Mutating a nanobody against an alphaproteobacterial phosphoglycerate mutase

A tryptophan on one of the target's helices is the landmark of this site, with a second tryptophan in the loop that follows. The target is a phosphoglycerate mutase from Alphaproteobacteria (possibly just one domain of it), and the binder is a nanobody. All structures and binding changes here come from computer prediction, not from lab measurement.

Target sequence: MKNSVTEWWLIRHAPTINPEKAVYGALDLDIHMPSEEAFQNLSDALPENPIWMISHLSRTRKTLDGILAARGGHNVDVHVEQRFGEQNFGDWEGRPSAEVWAEIRENDKSWPADIRPPGGETFSEVSNRVQEAALDWSRKITDRSVVAVLHAGSIRGFLSAAMGGAPLAALSYTIETLSITRCDYLGPESWRINFVNRLAG

Starting nanobody: QVQLVESGGGLVQAGGSLRLSCAASGITFSELLLGWYRQAPGKERELVAGIGSSGSSTYYADSVKGRFTISRDNAKNTVYLQMNSLKPEDTAVYYCAAFVFDGTFNLYWGQGTQVTVSS

Here is the predicted structure of the unmutated complex.
């Protein structure tokens, strides 16, 4: 009969405290607190009564707390989904990203979605676990909005899922901190991408 | 804004040659890992040739080894694909691609240039 719609509102967390510009995927860095105005603008762009979701990394919780404070909200249920965590960059984490890039750009024949940091994940693997989580939640949540505060890599993985499993294409999207990316789950095997990387304010 | 602009495509007879060029702007060219991909009708996009940031490391798909040569000119911010001994199965849209890592992977594409090899 009528297909239910799950509206996904994907937000990349606030900028991290990262003066060394280190690779930080699974590394749990703190955030630079955005201005009250930035949180208010973001809050005003979001639906009124969504289901709230974060990953297990503290930067997503801290960003959501700022959004909720701007809305005057208290006592909301927040779902934690570990499968929406950022790409684990393994042995690259903690190293300056420029140093890591200098090492791999000369010699690596693997191409972006399949490059494996030693001890880490490929982006294709991130895309797969994000797709599983996105489908699982979309089947449980019908005719509702979900606001999920996530990461650049996991939002790209979500876009890959929405495009029918396209991790290489998903790496072409810029996902800025505090941006909103909007997708609809329309039913089995059907997604709509409404917009990507929209900044409020 | 990062831009990649391909040129040099066209129609050529089997056994002929073409040279593709891709000019990059809006990014530090000397730090890029660069490649050429192609997409034939009904097929997925495939890596044809790749070249490291200094130009000393190259990769070629087995189907083009010995016939295609990738090169780069960092002073001109341009990557090239010299295609010799072309075959009808080389017919595809050819895309320039640039790859950089800055804490996350960033992949940039040109709009593509059509290569058609007639038998």
């Amino acid at each position: 009969m009528k297909n239910s719609v799950t509206e996904w509102w994907l937000i990349r967390h606030a900028p991290t405290i990262n003066p060394e510009k280190a690779v930080y995927g699974a590394l749990d860095l703190d955030i630079h607190m955005p201005s009250e105005e930035a949180f208010q603008n973001l809050s005003d762009a979001l639906p009124e009564n969504p289901i709230w979701m974060i990953s297990h990394l503290s930067r997503t919780r801290k960003t959501l707390d700022g959004i909720l404070a701007a809305r005057g909200g208290h006592n909301v249920d927040v779902h934690v989904e570990q499968r929406f965590g950022e790409q684990n960059f393994g042995d690259w984490e903690g190293r300056p990203s420029a140093e890591v890039w200098a090492e791999i750009r000369e010699n690596d024949k693997s191409w972006p979605a399949d490059i494996r940091p030693p001890g880490g994940e490929t982006f294709s693997e991130v895309s797969n676990r994000v797709q599983e989580a996105a489908l699982d939640w979309s089947r449980k949540i019908t005719d509702r909005s979900v606001v999920a505060v996530l990461h650049a890599g996991s939002i790209r993985g979500f876009l890959s899922a929405a495009m029918g499993g396209a991790p290489l294409a998903a790496l072409s999207y810029t996902i800025e901190t505090l941006s909103i990316t909007r997708c609809d789950y329309l039913g089995p095997e059907s997604w709509r991408i409404n917009f990507v990387n929209r900044l409020a304010g | 804004q990062v831009q990649l602009v391909e040129s040099g495509g066209g129609l050529v007879q089997a056994g002929g040659s073409l040279r593709l060029s891709c000019a990059a702007s809006g990014i530090t060219f000397s730090e890029l890992l660069l490649g050429w991909y192609r997409q034939a009708p009904g097929k997925e996009r495939e890596l044809v040739a790749g070249i490291g940031s200094s130009g000393s490391s190259t990769y070629y798909a087995d189907s083009v080894k010995g016939r295609f040569t990738i090169s780069r000119d960092n002073a001109k911010n341009t990557v090239y694909l010299q295609m010799n001994s072309l075959k009808p199965e080389d017919t595809a849209v050819y895309y320039c691609a640039a790859f950089v890592f800055d804490g996350t992977f960033n992949l940039y594409w040109g709009q593509g240039t059509q290569v058609t090899v007639s038998s």

Numbering is sequential along each chain, with no antibody scheme. The landmark is target Trp101, which meets the nanobody's CDR1 and CDR3 at the outset. Every mutation is in the nanobody, and each step is built on and compared with the best design so far.

1. Glu31Asp shortens a CDR1 residue that lies against target Arg105 and hydrogen bonds through its backbone to target Trp101. Predicted affinity is about the same, so Glu31 stays. The aspartate keeps the backbone bond and forms a salt bridge with Arg105, which may be too exposed to water to add much.

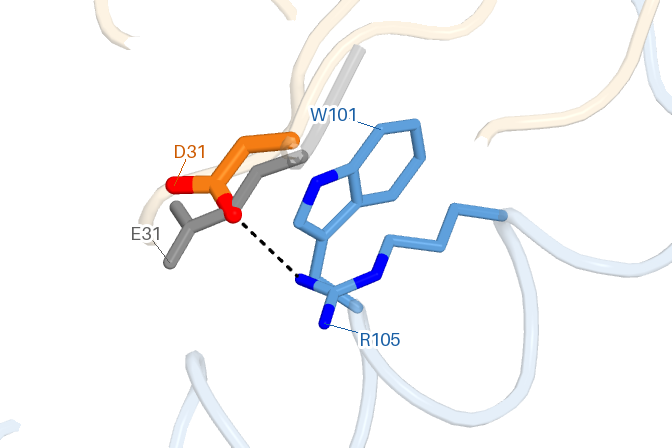
Glu31Asp beside target Trp101 and Arg105, with the old side chain in gray, the new one in orange and target residues in blue. Here and below, any dashes link polar atoms that lie close in one sampled model; the text goes by what most predictions agree on, which may be fewer bonds.

2. Gly103Asp adds an acidic side chain in CDR3, where the glycine only grazes target Phe89 and Ser97. The variant is predicted to bind far worse and is dropped. It has no reliable pose to read contacts from, but the loop may need glycine's small size or backbone freedom.

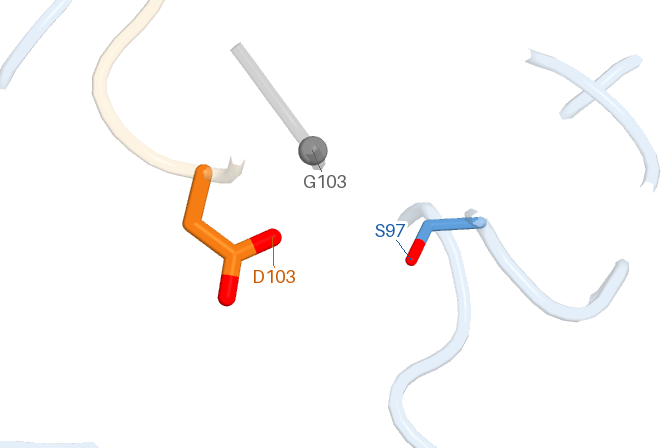
Gly103Asp with target Ser97.

3. Leu33Glu puts a charge on a CDR1 residue that rests against target Trp101, Arg105 and Trp111. Predicted affinity is much lower, and Leu33 stays. The nanobody docks differently, with the glutamate touching target Ala98 and Trp101 and pairing with Arg105, but no longer reaching Trp111. A carboxylate probably suits the original spot poorly, even with an arginine nearby.

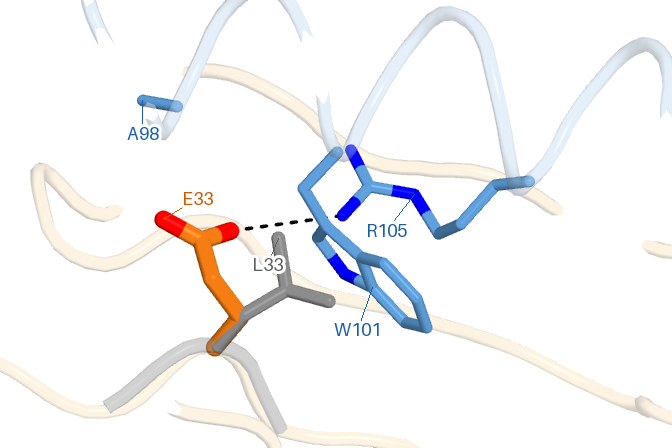
Leu33Glu with target Ala98, Trp101 and Arg105, the old binder laid onto the new pose.

4. Ser57Val/Gly103Asn replaces a CDR2 serine that hydrogen bonds to the backbone of target Glu106, along with the CDR3 glycine. The pair is predicted to weaken binding greatly and is discarded. No convincing pose emerges. Valine lacks the hydroxyl and asparagine may crowd the loop, but their effects cannot be separated.

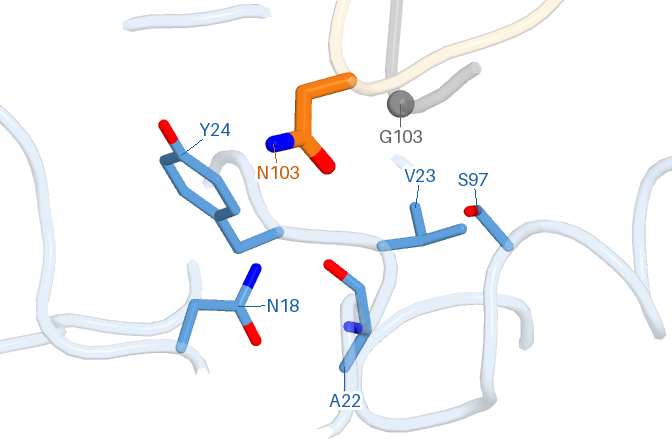
Gly103Asn with target Asn18, Ala22, Val23, Tyr24 and Ser97.

5. Phe101Tyr adds a hydroxyl to the CDR3 ring nestled among target Val23, Phe89, Trp92, Ser97, Val100 and Trp101. This design is predicted to bind much worse, so the phenylalanine stays. The model cannot place the variant with confidence. My reading is that this largely hydrophobic pocket has neither room nor a good partner for a hydroxyl.

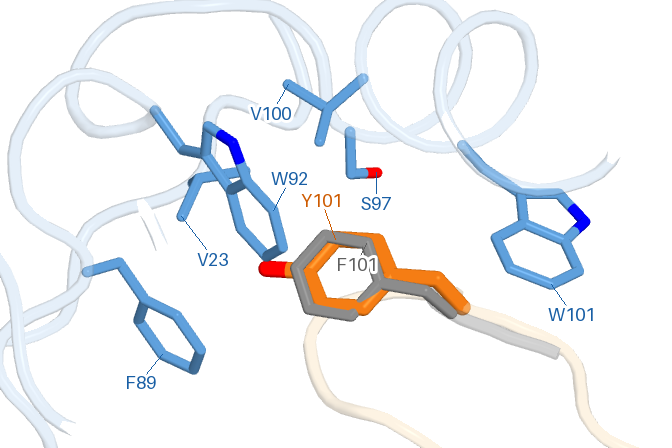
Phe101Tyr with target Val23, Phe89, Trp92, Ser97, Val100 and Trp101, the variant laid onto the earlier design's pose.

6. Leu34Thr/Leu107Ile changes a CDR1 residue that just brushes target Trp111 and a CDR3 residue lying on target Leu168 and Leu171. Predicted affinity hardly moves, and neither is kept. Thr34 remains peripheral, while Ile107 holds both leucines and adds target Pro112. Some CDR1 packing on target Trp101 and Arg105 disappears, so gains and losses may cancel.

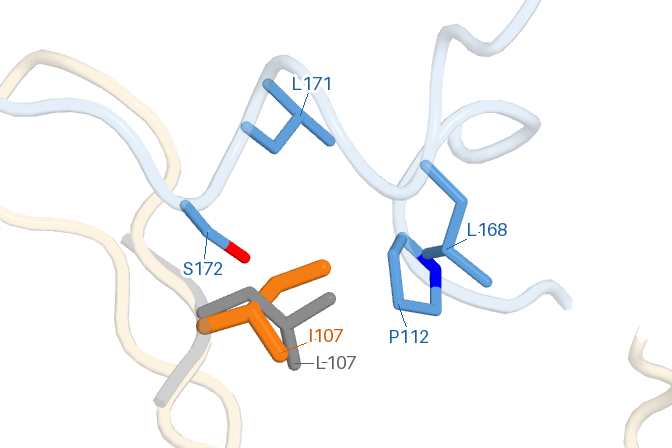
Leu107Ile with target Pro112, Leu168, Leu171 and Ser172.

7. Ser53His/Thr104Gln alters a CDR2 serine that touches target Arg105 and hydrogen bonds to target Glu106, plus a CDR3 threonine bonded to target Arg156. The variant is predicted to bind about equally well and is not adopted. His53 still lies on Arg105, but both hydrogen bonds go, as does one from nanobody Ser54 to Glu106. These bonds therefore look dispensable.

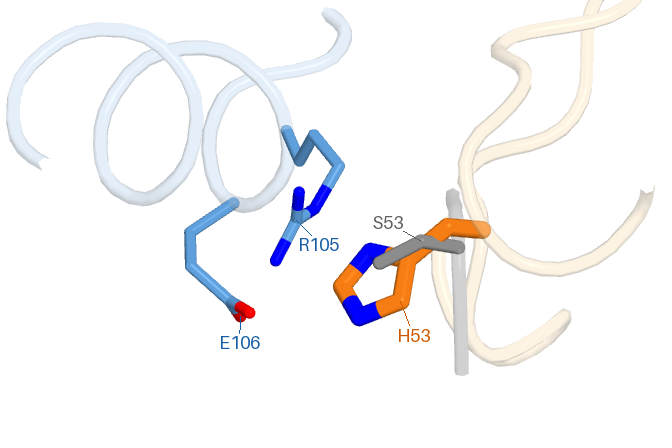
Ser53His with target Arg105 and Glu106.

8. Thr58Leu changes a CDR2 position with no consistent target contact. Predicted binding is essentially unchanged, and Thr58 remains. The leucine only skims target Lys109, so it probably buries too little surface to matter.

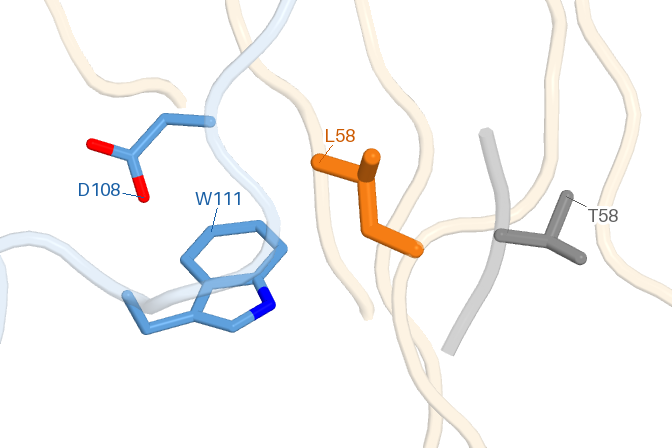
Thr58Leu with target Asp108 and Trp111, the old binder laid onto the new pose.

9. Gly103Asp/Asn106Gln combines the aspartate from step 2 with a longer amide in CDR3, where Asn106 hydrogen bonds to target Arg156. Predicted affinity is lower, and the pair is dropped. Asp103 forms a salt bridge with target Arg12, and Gln106 keeps Arg156 while reaching the backbone of target Leu171 and Ser172. Nanobody Phe101, however, loses target Val100. The setback is smaller than with Asp103 alone, so the glutamine may partly compensate.

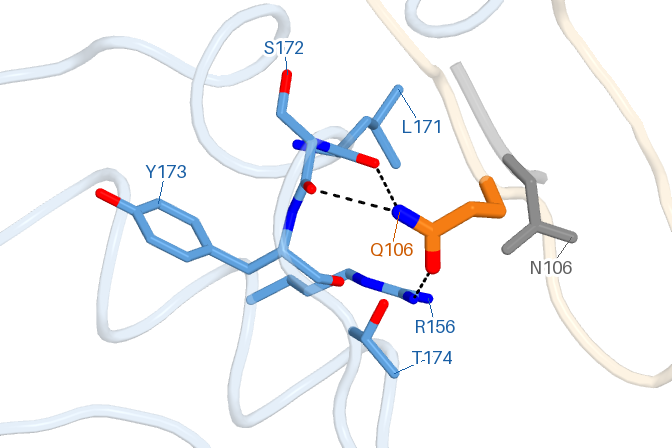
Asn106Gln with target Arg156, Leu171, Ser172, Tyr173 and Thr174.

10. Gly35Asn/Phe101Tyr changes a CDR1 glycine at the edge of target Trp111 together with the ring in the hydrophobic pocket. This is predicted to weaken binding sharply, so both original residues stay. The pose shifts: Tyr101 leaves target Phe89, Trp92, Val100 and Trp101 and hydrogen bonds to the backbone of target Tyr24, while Asn35 makes little contact. Given step 5, the tyrosine could account for the loss by itself.

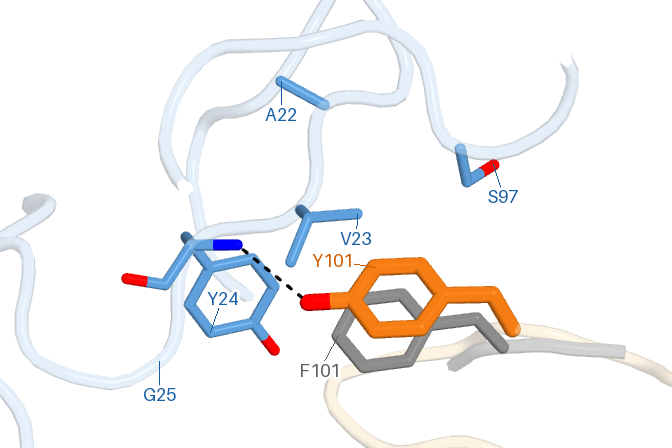
Phe101Tyr with target Ala22, Val23, Tyr24, Gly25 and Ser97, the old binder laid onto the new pose.

11. Ser57Thr/Phe99Leu changes the CDR2 serine bonded to the backbone of target Glu106 and a CDR3 ring touching target Trp101, Pro112 and Ile115. The design is predicted to bind better, and both mutations carry forward. Thr57 keeps the hydrogen bond and adds packing on target Lys109. Leu99 holds Trp101 and Pro112 and trades Ile115 for target Trp111. Threonine's extra methyl or a better fit of leucine between the tryptophans could explain the gain, but neither is tested alone.

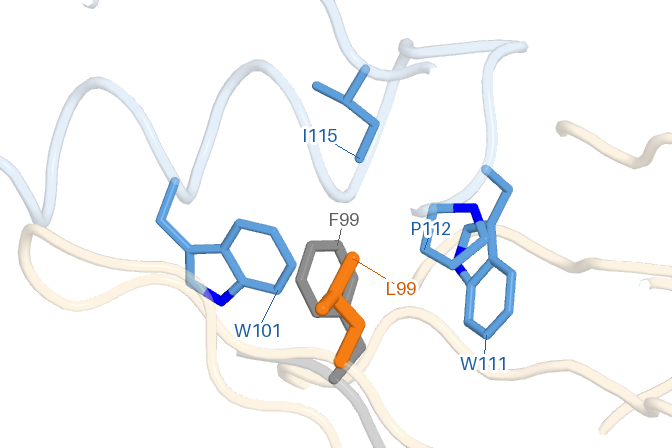
Phe99Leu with target Trp101, Trp111, Pro112 and Ile115.

12. Thr57His/Asp102Phe replaces the new threonine, which contacts target Glu106 and Lys109, and a CDR3 aspartate that grazes target Ser97. Predicted affinity is far lower, so the step 11 design stands. His57 loses both the hydrogen bond and the packing, Phe102 finds no substantial contact, and nanobody Phe101 slips off target Val100. Either ring could be responsible.

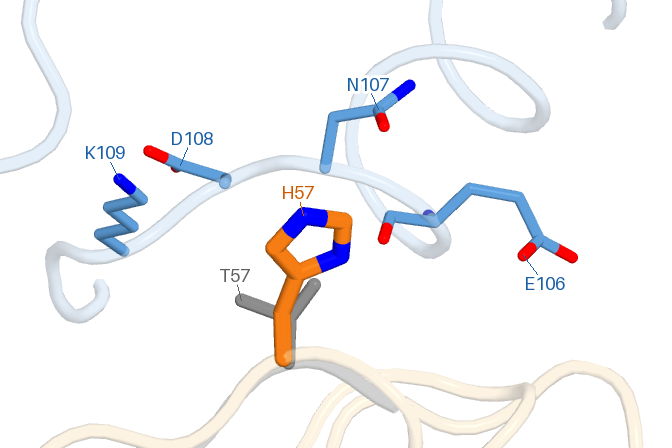
Thr57His with target Glu106, Asn107, Asp108 and Lys109.

13. Gly52Lys introduces a long, positive side chain at a CDR2 position in faint contact with target Arg105. It is predicted to weaken binding substantially and is not kept. The lysine lies against target Glu106 and Asp108 without forming a salt bridge. Nanobody Thr57 loses its hold on target Glu106 and Lys109, and Leu99 loses target Trp111, suggesting that the added bulk displaces useful contacts.

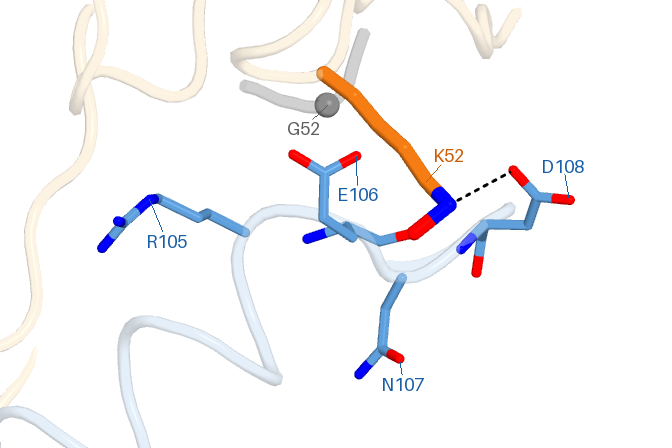
Gly52Lys with target Arg105, Glu106, Asn107 and Asp108.

14. Ser30Asp/Leu107Trp changes a CDR1 serine that brushes target Arg105 and the CDR3 leucine on target Leu168 and Leu171, which also shares a backbone hydrogen bond with Leu171. The variant is predicted to bind far worse and is set aside. Its pose is too uncertain to interpret. Tryptophan may be too large for a spot that accepts isoleucine, though Asp30 cannot be cleared.

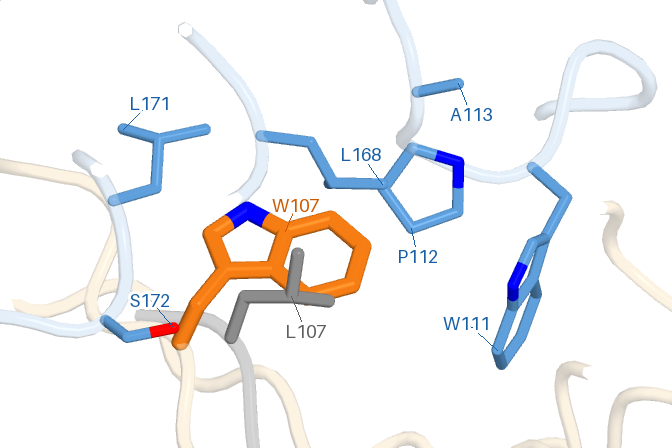
Leu107Trp with target Trp111, Pro112, Ala113, Leu168, Leu171 and Ser172.

15. Ser30Lys/Gly103Ser alters two lightly touching residues, the first near target Arg105 and the second near target Phe89 and Ser97. Predicted affinity is much lower, and neither is retained. Lys30 stays marginal and Ser103 hydrogen bonds to Ser97, but nanobody Thr57, Leu99 and Val100 lose packing on target Lys109, Trp111 and Trp101, respectively. Even a small side chain may disturb CDR3, although a lysine beside Arg105 could also contribute.

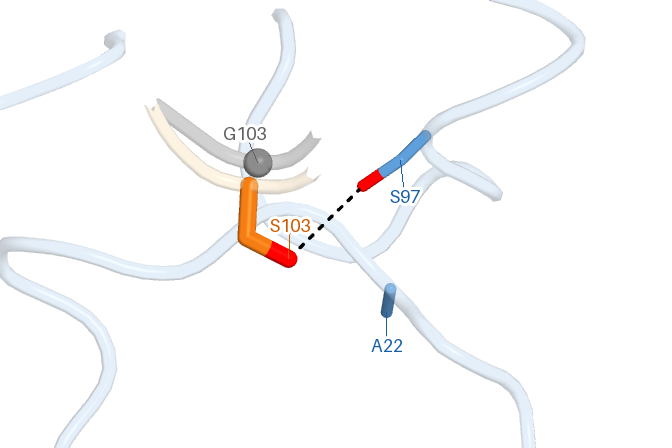
Gly103Ser with target Ala22 and Ser97.

16. Gly103Thr places a branched side chain at that same glycine beside target Phe89 and Ser97. This is predicted to weaken binding by a wide margin, so Gly103 stays. The threonine touches target Tyr24, while nanobody Val100 loses target Trp101 and Phe101 loses target Trp92. The glycine probably permits the loop shape that seats its neighbors.

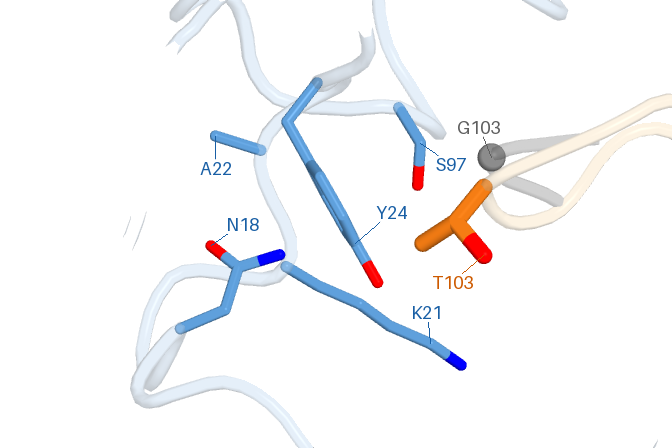
Gly103Thr with target Asn18, Lys21, Ala22, Tyr24 and Ser97.

17. Phe105Leu removes a CDR3 ring that sits against target Trp92, Ile104 and Ile115 and hydrogen bonds through its backbone to target Arg156. The design is predicted to bind much worse, and the ring stays. Leucine keeps the backbone bond but moves onto target Phe89 and Trp101, and CDR1 and CDR2 lose contacts around target Arg105 and Glu106. It seems too small to fill the original space.

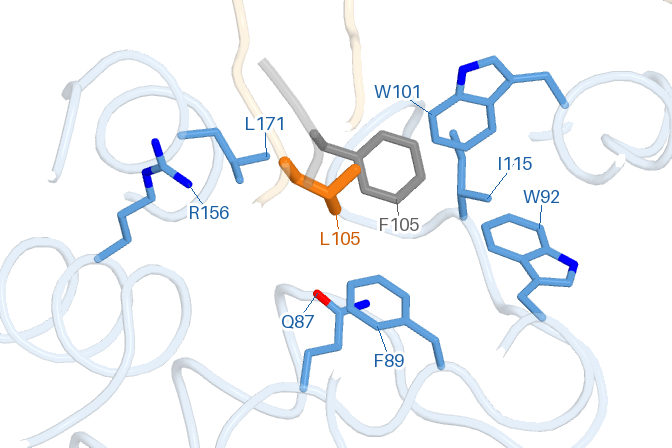
Phe105Leu with target Gln87, Phe89, Trp92, Trp101, Ile115, Arg156 and Leu171.

18. Leu33Lys puts a positive charge on the CDR1 residue lying against target Trp101, Arg105 and Trp111. Predicted affinity is higher, and the mutation is kept. Lys33 still packs on both tryptophans and now hydrogen bonds to the backbone of target Asp108 and Ser110. CDR2 also gains backbone bonds to target Glu106, though Ser53 loses its side-chain bond. Lysine probably offers a greasy stem for the rings and an amine for the loop's carbonyls, which the glutamate of step 3 could not satisfy.

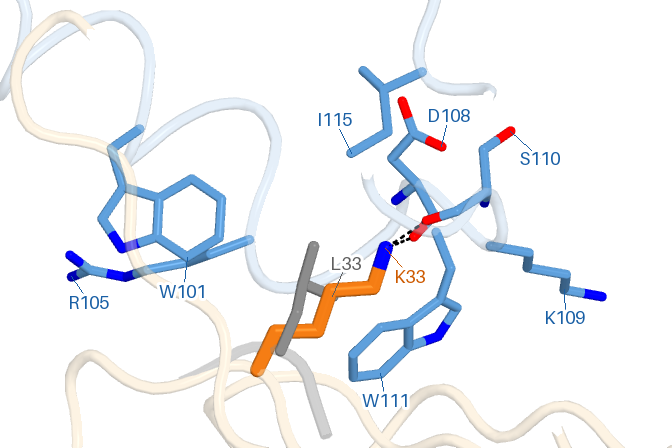
Leu33Lys with target Trp101, Arg105, Asp108, Lys109, Ser110, Trp111 and Ile115.

The best design overall is Leu33Lys/Ser57Thr/Phe99Leu. It is predicted to bind far better than the starting nanobody, and its interface is modelled with confidence.

Final nanobody: QVQLVESGGGLVQAGGSLRLSCAASGITFSELKLGWYRQAPGKERELVAGIGSSGSTTYYADSVKGRFTISRDNAKNTVYLQMNSLKPEDTAVYYCAALVFDGTFNLYWGQGTQVTVSS

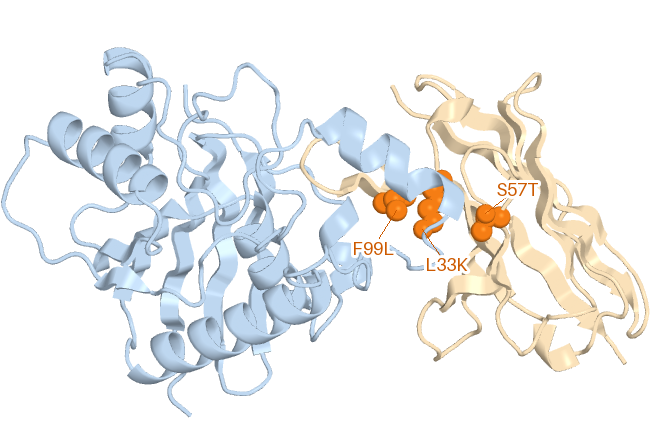
The final complex, with the target in pale blue, the nanobody in pale orange and the side chains that differ from the start as orange spheres.

So what does this target want? The predictions favor a hydrophobic CDR3 core, with nanobody Phe101 in the pocket lined by target Val23, Phe89, Trp92, Val100 and Trp101, and nanobody Phe105 against target Trp92, Ile104 and Ile115. Between the two rings they favor glycine at 103, since every design that replaces it is predicted to bind worse. Nanobody position 107 appears to suit a medium aliphatic side chain facing target Leu168 and Leu171.

Around the target's Trp101 and Trp111, the predictions favor lysine at nanobody position 33, which combines packing with hydrogen bonds to the loop backbone. They also favor threonine at 57, bonding to target Glu106, together with leucine at 99, although that evidence covers only the pair.

In the nanobody, the models argue against an acid at 33, a long side chain at 52, a hydroxyl on the ring at 101 and leucine at 105. Large rings at 57, 102 and 107 are suspect, but appear only in double mutants. The changes tried at 31, 34, 53, 58 and 104 make little predicted difference. A new salt bridge or hydrogen bond is not enough on this surface: the predictions favor polar contacts that leave the hydrophobic core seated.